# A minibinder for the ascorbate PTS EIIA component, edit by edit

The target is the ascorbate-specific PTS system EIIA component from Bacillota.

Target sequence: MISDILKKENVQILDGVSSWQEAIYVSTKNLVEKGYVTKNYPKKIIELTQKYGAYYVLGPDVALVHARPEDGVIHKQLAITLLRKPVKFEGKEDTVRLIIALAAEDSQSHLKVLKQIAEILSDSRKLQSIIKADDADNLYEKFVNAS

Starting binder, the first template: MDLEEEMLEMYDKAEELLEEGDNEKAFRLLKKMAEKLEKEIKKSGNPRAEDIFDDMKDFKLSDVEDSLDQDQFRDNFINAFDFFYLIYVFYLKQ

In silico complex, binder last:
């Protein structure tokens, strides 16, 4: 279940960010502060983006930012950041409003959750409903109940 | 059998192999999965799926192959599988 790896406190809505680098830092901030990942984790995501491009920008409006478990994952968790003003990642035509930060450490419950996230993100009607969330509580409920 | 079922069956078998410590056989299944997914991406003609997969396939596989211990191998295996599965669901299943 998505609710097993997503806490309400890790869901936020922001007006916008000044760069894709800031997008990575703000979207992973709670994961770092709450001890799900080390401070190195967002730095590694930025390094991978610079080396390989924004491979986690999967289509219009959505990015699933992540790095490898050995890059600083301590405990599995998701964090969701909705930007009112979209951000553009270098080398990508799509702009992003919904950022899902993923910390992955183990396989069994993770696969069920990953399938649910992917099915939500690939459904344009569900994605647009999520993007129109009124506040962080509404965003959380839309995301958890979209499965 | 459709590709999703094949991917999930290969994942289940690979998990058994990882529990048995047979990293080499588990890695061969992951490579086979990547090859099957690559074929379907090319058949789809979806240039975004092709670009993302081509950019990251070798990186993800190298992470698994170059892992230093069993825990890292398993974690990197999961990370690689998750990436391949997301590509399938996001670009091919629809």
């Amino acid at each position: 279940m998505i609710s097993d790896i997503l806490k309400k406190e890790n869901v936020q809505i922001l007006d916008g960010v000044s760069s894709w680098q800031e997008a990575i830092y703000v979207s992973t901030k709670n994961l770092v502060e709450k001890g799900y990942v080390t401070k190195n984790y967002p730095k590694k995501i930025i390094e991978l983006t610079q080396k390989y491009g924004a491979y986690y920008v999967l289509g219009p409006d959505v990015a699933l930012v992540h790095a490898r478990p050995e890059d600083g994952v301590i405990h599995k968790q998701l964090a969701i950041t909705l930007l009112r003003k979209p951000v553009k990642f270098e080398g990508k035509e799509d702009t992003v409003r919904l950022i899902i930060a993923l910390a992955a450490e183990d396989s069994q419950s993770h696969l069920k959750v990953l399938k649910q996230i992917a099915e939500i993100l690939s459904d344009s009607r569900k994605l647009q409903s999520i993007i129109k969330a009124d506040d962080a509580d509404n965003l959380y409920e839309k995301f958890v109940n979209a499965s | 059998m459709d590709l999703e079922e094949e991917m999930l069956e290969m994942y289940d078998k690979a998990e058994e192999l990882l529990e048995e410590g047979d990293n080499e056989k588990a890695f061969r299944l992951l490579k086979k999965m990547a090859e099957k997914l690559e074929k379907e991406i090319k058949k789809s003609g979806n240039p975004r799926a092709e670009d993302i997969f081509d950019d990251m396939k070798d990186f993800k596989l190298s992470d698994v192959e170059d892992s230093l211990d069993q825990d890292q191998f398993r974690d990197n295996f999961i990370n690689a599988f998750d990436f391949f599965y997301l590509i399938y669901v996001f670009y091919l299943k629809q």

Every structure and every effect described here is computed, the effects by comparing how a structure prediction model scores each interface; nothing was measured.

## 1. F81H

Binder residue Phe81 sits on helix 4, with its ring against the target's Leu111. The edit swaps that ring for the smaller, more polar one of histidine. Is binding predicted to be impaired by F81H?

No, it's preserved: the mutant is predicted to bind about as well as the template. The starting design stays the template. His81 still rests on Leu111, so one aromatic ring seems able to stand in for the other here, perhaps because this contact involves a single target residue.

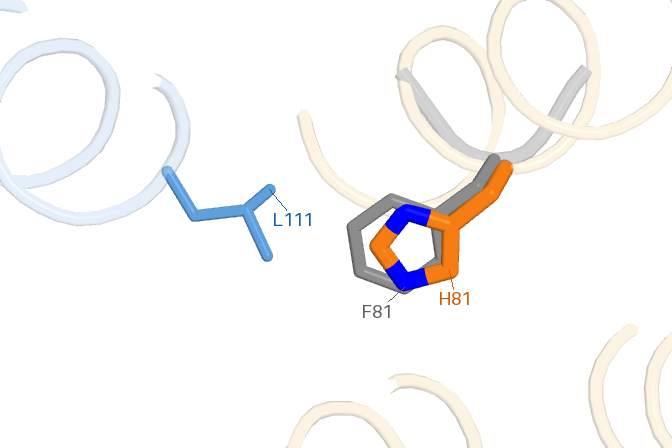
F81H, with the old binder laid onto the new pose: the old side chain is gray, the new one orange, and the target's Leu111 blue. Each close-up shows one of several predicted models, with close polar atoms joined by dashes; some don't hold up in repeat predictions, and the text doesn't count them.

## 2. M56K and Q94L

This mutant carries two edits. On helix 3, Met56 lies against the target's Tyr52 and Tyr55. In the loop at the binder's end, Gln94 touches the target's Ser122 and hydrogen-bonds to both its side chain and its backbone. M56K brings in a positive charge, and Q94L removes the polar group. Would you kindly say whether the pair looks like a gain or a loss for predicted binding?

Seemingly a loss, so neither edit is kept. The model places neither Lys56 nor Leu94 with confidence, so no new contacts can be described. Leucine's side chain cannot hydrogen-bond, which probably costs the link to Ser122, but the two edits were made together and their shares can't be separated.

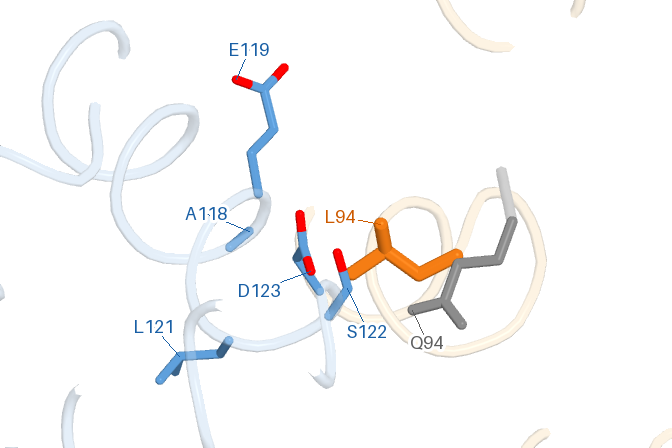
Q94L, with the variant laid onto the earlier design's pose, near the target's Ala118, Glu119, Leu121, Ser122 and Asp123.

## 3. E4D and L86R

Glu4, on helix 1, forms a salt bridge with the target's Lys115. Leu86, on helix 4, is tucked among the target's Leu64, Leu114 and Ala118. E4D keeps the negative charge on a shorter side chain; L86R puts a long, charged one among nonpolar neighbors. Describe the predicted binding consequence.

Decline, and a large one. The template is unchanged. Neither new residue has a position the model trusts. A charge placed among leucines and alanine is a likely culprit, but the mutant can't show how much E4D adds.

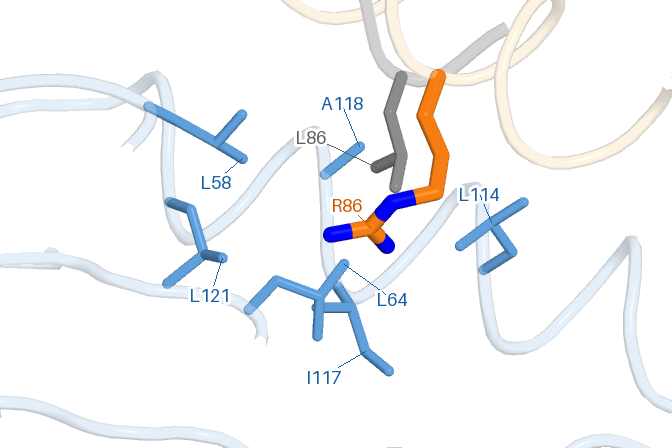
L86R, with the variant laid onto the earlier design's pose, near the target's Leu58, Leu64, Leu114, Ile117, Ala118 and Leu121.

## 4. Q72L

Gln72, on helix 4, lies against the target's Glu70 without a hydrogen bond to it. The edit trades its polar side chain for a nonpolar one of similar length. Is Q72L expected to be affinity-enhancing or affinity-reducing?

Expected to be enhancing, by a large margin, so Q72L is carried forward in a new template. Yet Leu72 touches the same Glu70. The other changes lie elsewhere: binder Asp51 now pairs with the target's Lys92, while Asn76 loses its hydrogen bond to Glu70. Nothing at position 72 itself accounts for so large an effect.

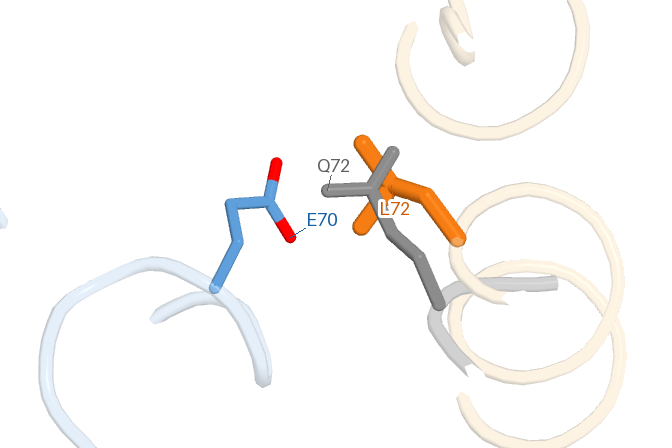
Q72L, drawn with the target's Glu70.

## 5. F83Y

Phe83, on helix 4, packs against the target's Leu64, His66 and Leu102. The edit keeps the ring and adds a hydroxyl. Is binding predicted to be impaired by F83Y?

No, it's preserved, at about the template's level, and the template keeps Phe83. Tyr83 stays on His66 and Leu102 but no longer reaches Leu64. Keeping the aromatic ring probably keeps most of what matters at this position.

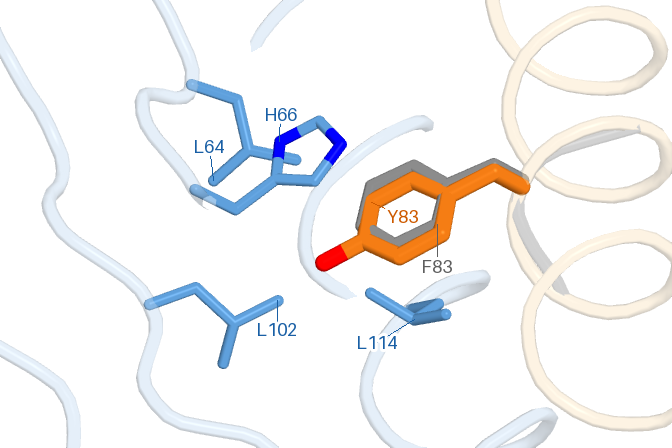
F83Y, drawn with the target's Leu64, His66, Leu102 and Leu114.

## 6. L86F

Position 86 comes up again, now with a different replacement. In the current template, Leu86 touches the target's Leu58 and Leu114. The edit offers a larger side chain that is still nonpolar. Would you kindly say whether L86F looks like a gain or a loss for predicted binding?

Seemingly a gain, and a plain one. L86F joins Q72L in the template. Phe86 touches Leu58, Leu64, Leu114, Ile117 and Ala118, all nonpolar. The likely reason is size: the bigger ring covers more of this greasy patch than leucine did.

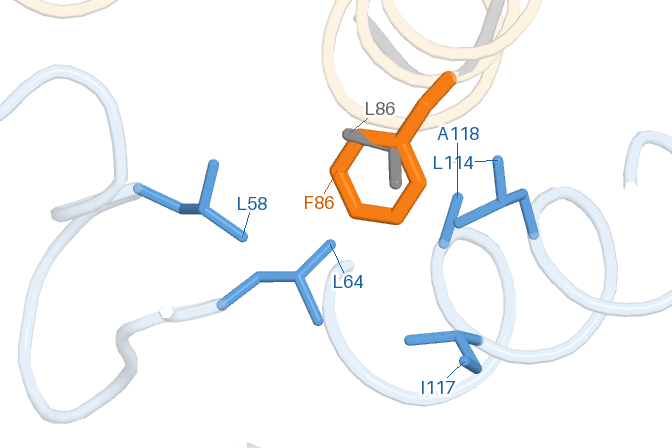
L86F, drawn with the target's Leu58, Leu64, Leu114, Ile117 and Ala118.

## 7. R48D

Arg48, on helix 3, forms a salt bridge with the target's Asp94 and also lies against Gly59 and Pro60. The edit replaces its positive charge with a negative one. Describe the predicted binding consequence.

Decline, again a large one, and Arg48 stays. Asp48 now sits near Asp94, negative beside negative, and has lost Gly59 and Pro60. The salt bridge between binder Asp51 and the target's Lys92 disappears as well. Repulsion in place of attraction is the simplest explanation.

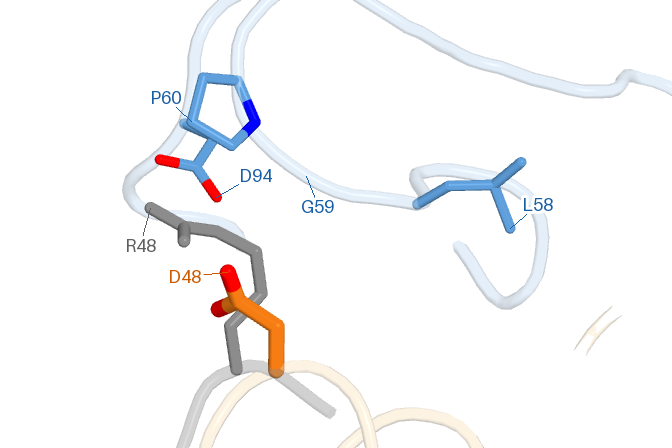
R48D, drawn with the target's Leu58, Gly59, Pro60 and Asp94.

## 8. F59Q

Phe59, on helix 3, spreads over the target's Leu48, Tyr52, Tyr55 and Arg68. The edit puts a polar, non-aromatic side chain in its place. Is F59Q expected to be affinity-enhancing or affinity-reducing?

Expected to be strongly reducing, so the template stands. Of the four contacts, Gln59 keeps only Tyr52. Glutamine probably makes a poor substitute for a broad nonpolar ring against a surface rich in leucine and tyrosine.

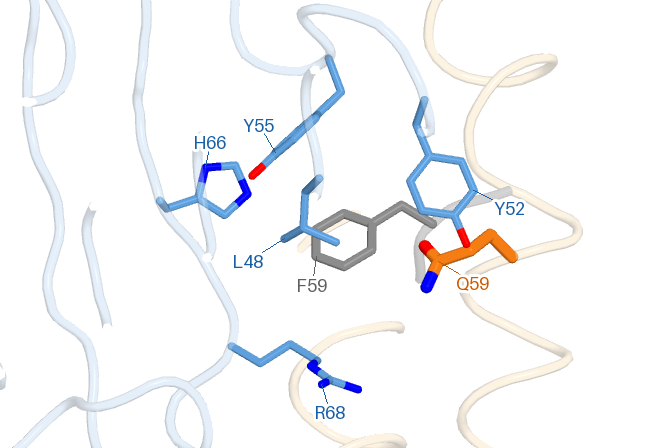
F59Q, drawn with the target's Leu48, Tyr52, Tyr55, His66 and Arg68.

## 9. F83Y, on the newer template

This edit has been seen before, but the template now also carries Phe86. Here Phe83 touches the target's His66, Leu102 and Leu114. Is binding predicted to be impaired by F83Y this time?

Yes, impaired, and Phe83 is kept. Tyr83 holds His66 and Leu102 but loses Leu114. The extra hydroxyl may fit less well in these surroundings, though the same edit made little difference on the earlier template, so the penalty seems to depend on context.

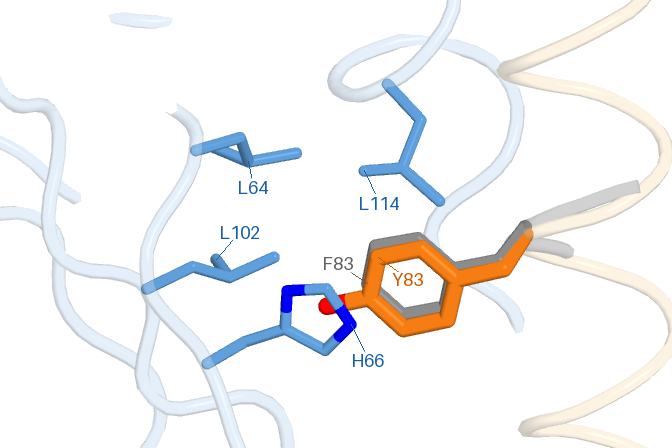
F83Y on the newer template, drawn with the target's Leu64, His66, Leu102 and Leu114.

## 10. D58P and F59Y

These two edits are neighbors on helix 3. Asp58 touches the target's Tyr52; Phe59 covers Leu48, Tyr52, Tyr55 and Arg68. D58P brings in proline, and F59Y adds a hydroxyl to the ring. Would you kindly say whether the pair looks like a gain or a loss for predicted binding?

Seemingly a loss, and neither edit is adopted. Pro58 has no lasting contact with the target, and Tyr59 keeps only Leu48 and Arg68. Proline often disturbs a helix, which could shift its neighbor too, but the mutant doesn't reveal which edit does the harm.

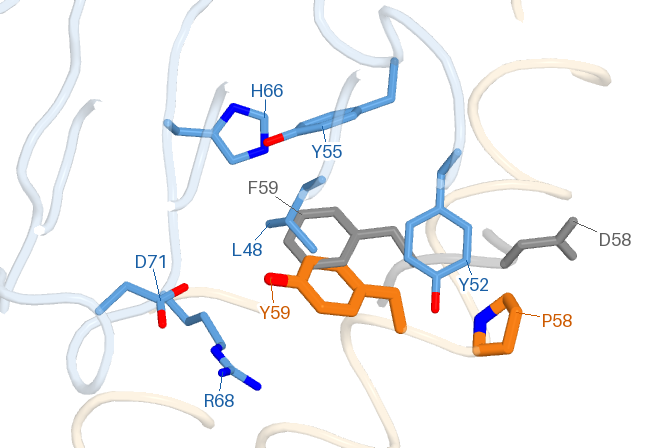
D58P and F59Y, drawn with the target's Leu48, Tyr52, Tyr55, His66, Arg68 and Asp71.

## 11. N79F and F83A

Both edits fall on helix 4. Asn79 rests on the target's Pro69, and Phe83 touches His66, Leu102 and Leu114. N79F adds a large ring, while F83A cuts one away. Describe the predicted binding consequence.

Decline, and a steep one; the template does not change. Phe79 reaches His66, Ala67, Arg68 and Pro69, whereas Ala83 has no steady contact with the target. Losing the ring at 83 may outweigh what is gained at 79, but that remains a guess while the edits are paired.

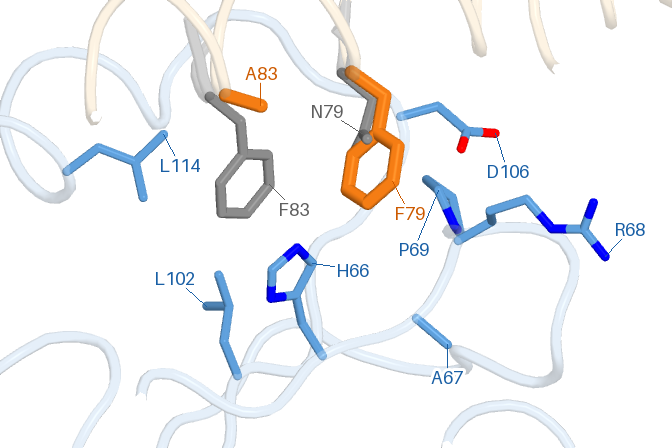
N79F and F83A, drawn with the target's His66, Ala67, Arg68, Pro69, Leu102, Asp106 and Leu114.

## 12. D63S and N79M

Asp63, on helix 3, forms a salt bridge with the target's Arg68 but also sits near the negative Glu70. Asn79 again rests on Pro69. D63S removes a charge; N79M supplies a flexible, nonpolar side chain. Is the pair expected to be affinity-enhancing or affinity-reducing?

Expected to be enhancing, by a plain margin. Both edits enter the template, beside Q72L and L86F. Ser63 still touches Arg68, without the salt bridge, and Met79 touches Pro69 and Ala104. Extra nonpolar contact at 79 and relief from Glu70 at 63 could each help; the pair can't say which does.

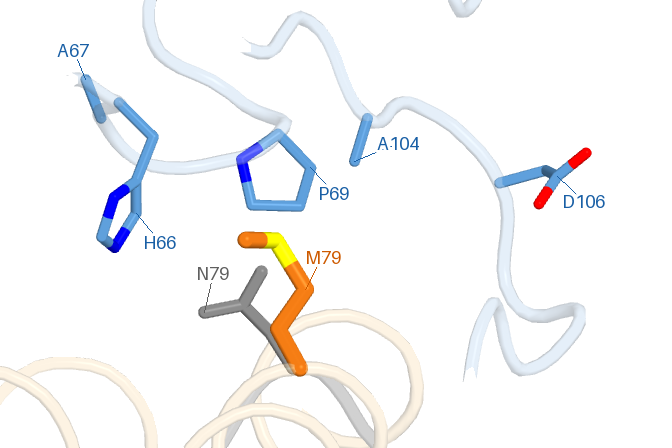
N79M, drawn with the target's His66, Ala67, Pro69, Ala104 and Asp106.

## 13. I52S

Ile52, on helix 3, lies against the target's Val57 and Lys92. The edit exchanges it for a small, polar residue. Is binding predicted to be impaired by I52S?

No, it's preserved, roughly level with the template, which keeps Ile52. Ser52 gives up the packing, but its side chain hydrogen-bonds to the backbone of Val57. One kind of contact may simply be paying for the other.

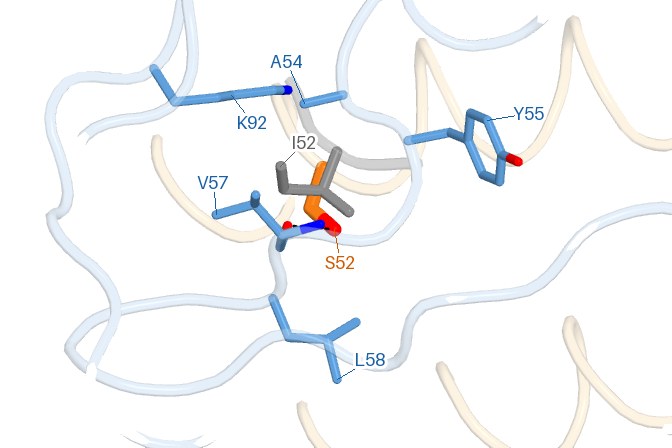
I52S, drawn with the target's Ala54, Tyr55, Val57, Leu58 and Lys92.

## 14. Y11R

Tyr11, on helix 1, makes only a marginal contact with the target's Ser109. The edit replaces its ring with a long, positively charged side chain. Would you kindly say whether Y11R looks like a gain or a loss for predicted binding?

Seemingly neither; a wash. Tyr11 remains in the template. Arg11 grazes Ser107 and Leu111, no more firmly than tyrosine met Ser109. A residue with so little hold on the target probably has little to lose.

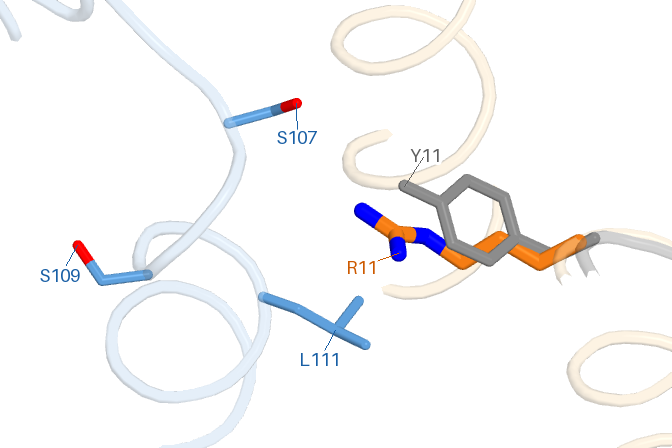
Y11R, drawn with the target's Ser107, Ser109 and Leu111.

## 15. D75L

Asp75, on helix 4, touches the target's Pro69. The edit removes its charge and makes the side chain nonpolar. Describe the predicted binding consequence.

None, or close to it, and Asp75 stays. Leu75 meets the same Pro69. The charge has no partner on the target in this template, which may be why losing it matters little.

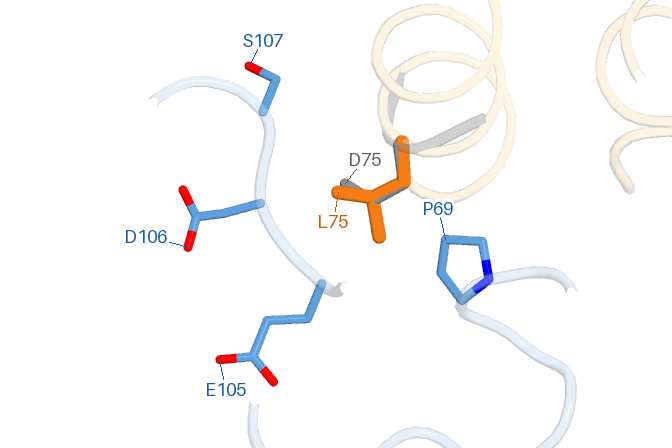
D75L, drawn with the target's Pro69, Glu105, Asp106 and Ser107.

## 16. D58E

Asp58, on helix 3, touches the target's Tyr52. The edit lengthens the side chain slightly and keeps its negative charge. Is D58E expected to be affinity-enhancing or affinity-reducing?

Expected to be neither, so Asp58 remains. Glu58 keeps the contact with Tyr52, and with the charge also unchanged, a similar result is unsurprising.

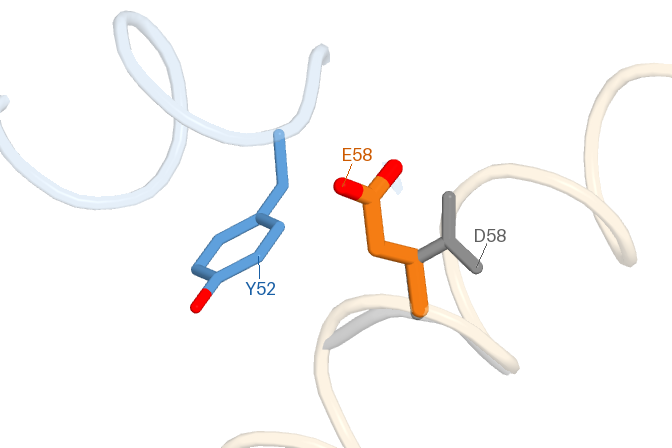
D58E, drawn with the target's Tyr52.

## The best design

The overall best is the template set by the twelfth mutant: the starting design plus Q72L, L86F, D63S and N79M. It is predicted to bind far better than the start.

Final binder sequence: MDLEEEMLEMYDKAEELLEEGDNEKAFRLLKKMAEKLEKEIKKSGNPRAEDIFDDMKDFKLSSVEDSLDQDLFRDNFIMAFDFFYFIYVFYLKQ

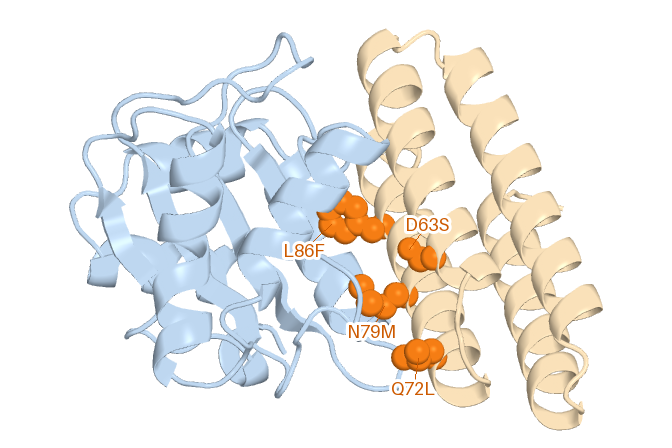
The whole final complex, with the target pale blue, the binder pale orange, and the side chains that differ from the start shown as orange spheres.

## What this target wants from a binder

The predictions favor nonpolar bulk on helix 4. Position 86 faces the target's Leu58, Leu64, Leu114, Ile117 and Ala118, and phenylalanine is expected to serve it better than leucine. Position 83 favors phenylalanine as well; tyrosine is neutral or harmful depending on the template, and alanine appears only in a paired mutant that falls sharply. Leucine at 72 is strongly favored, though its contacts don't show why. Methionine at 79 looks promising, but it was tried only alongside D63S.

On helix 3, position 59 wants phenylalanine against Leu48, Tyr52, Tyr55 and Arg68. Position 48 wants a positive charge facing Asp94. Asp51 and Asp55, never edited, pair with the target's Lys92 in the final model, so acidic residues look sensible there.

Positions 11, 52, 58, 75 and 81 each tolerated a single edit, which makes them reasonable places to adjust other properties, though proline at 58 remains suspect. What to avoid, on these predictions, is a negative charge facing Asp94 or a polar side chain in place of Phe59. A charge at position 86 also looks risky, as does giving up the hydrogen bonds from Gln94 to Ser122, though both of those warnings come from paired edits.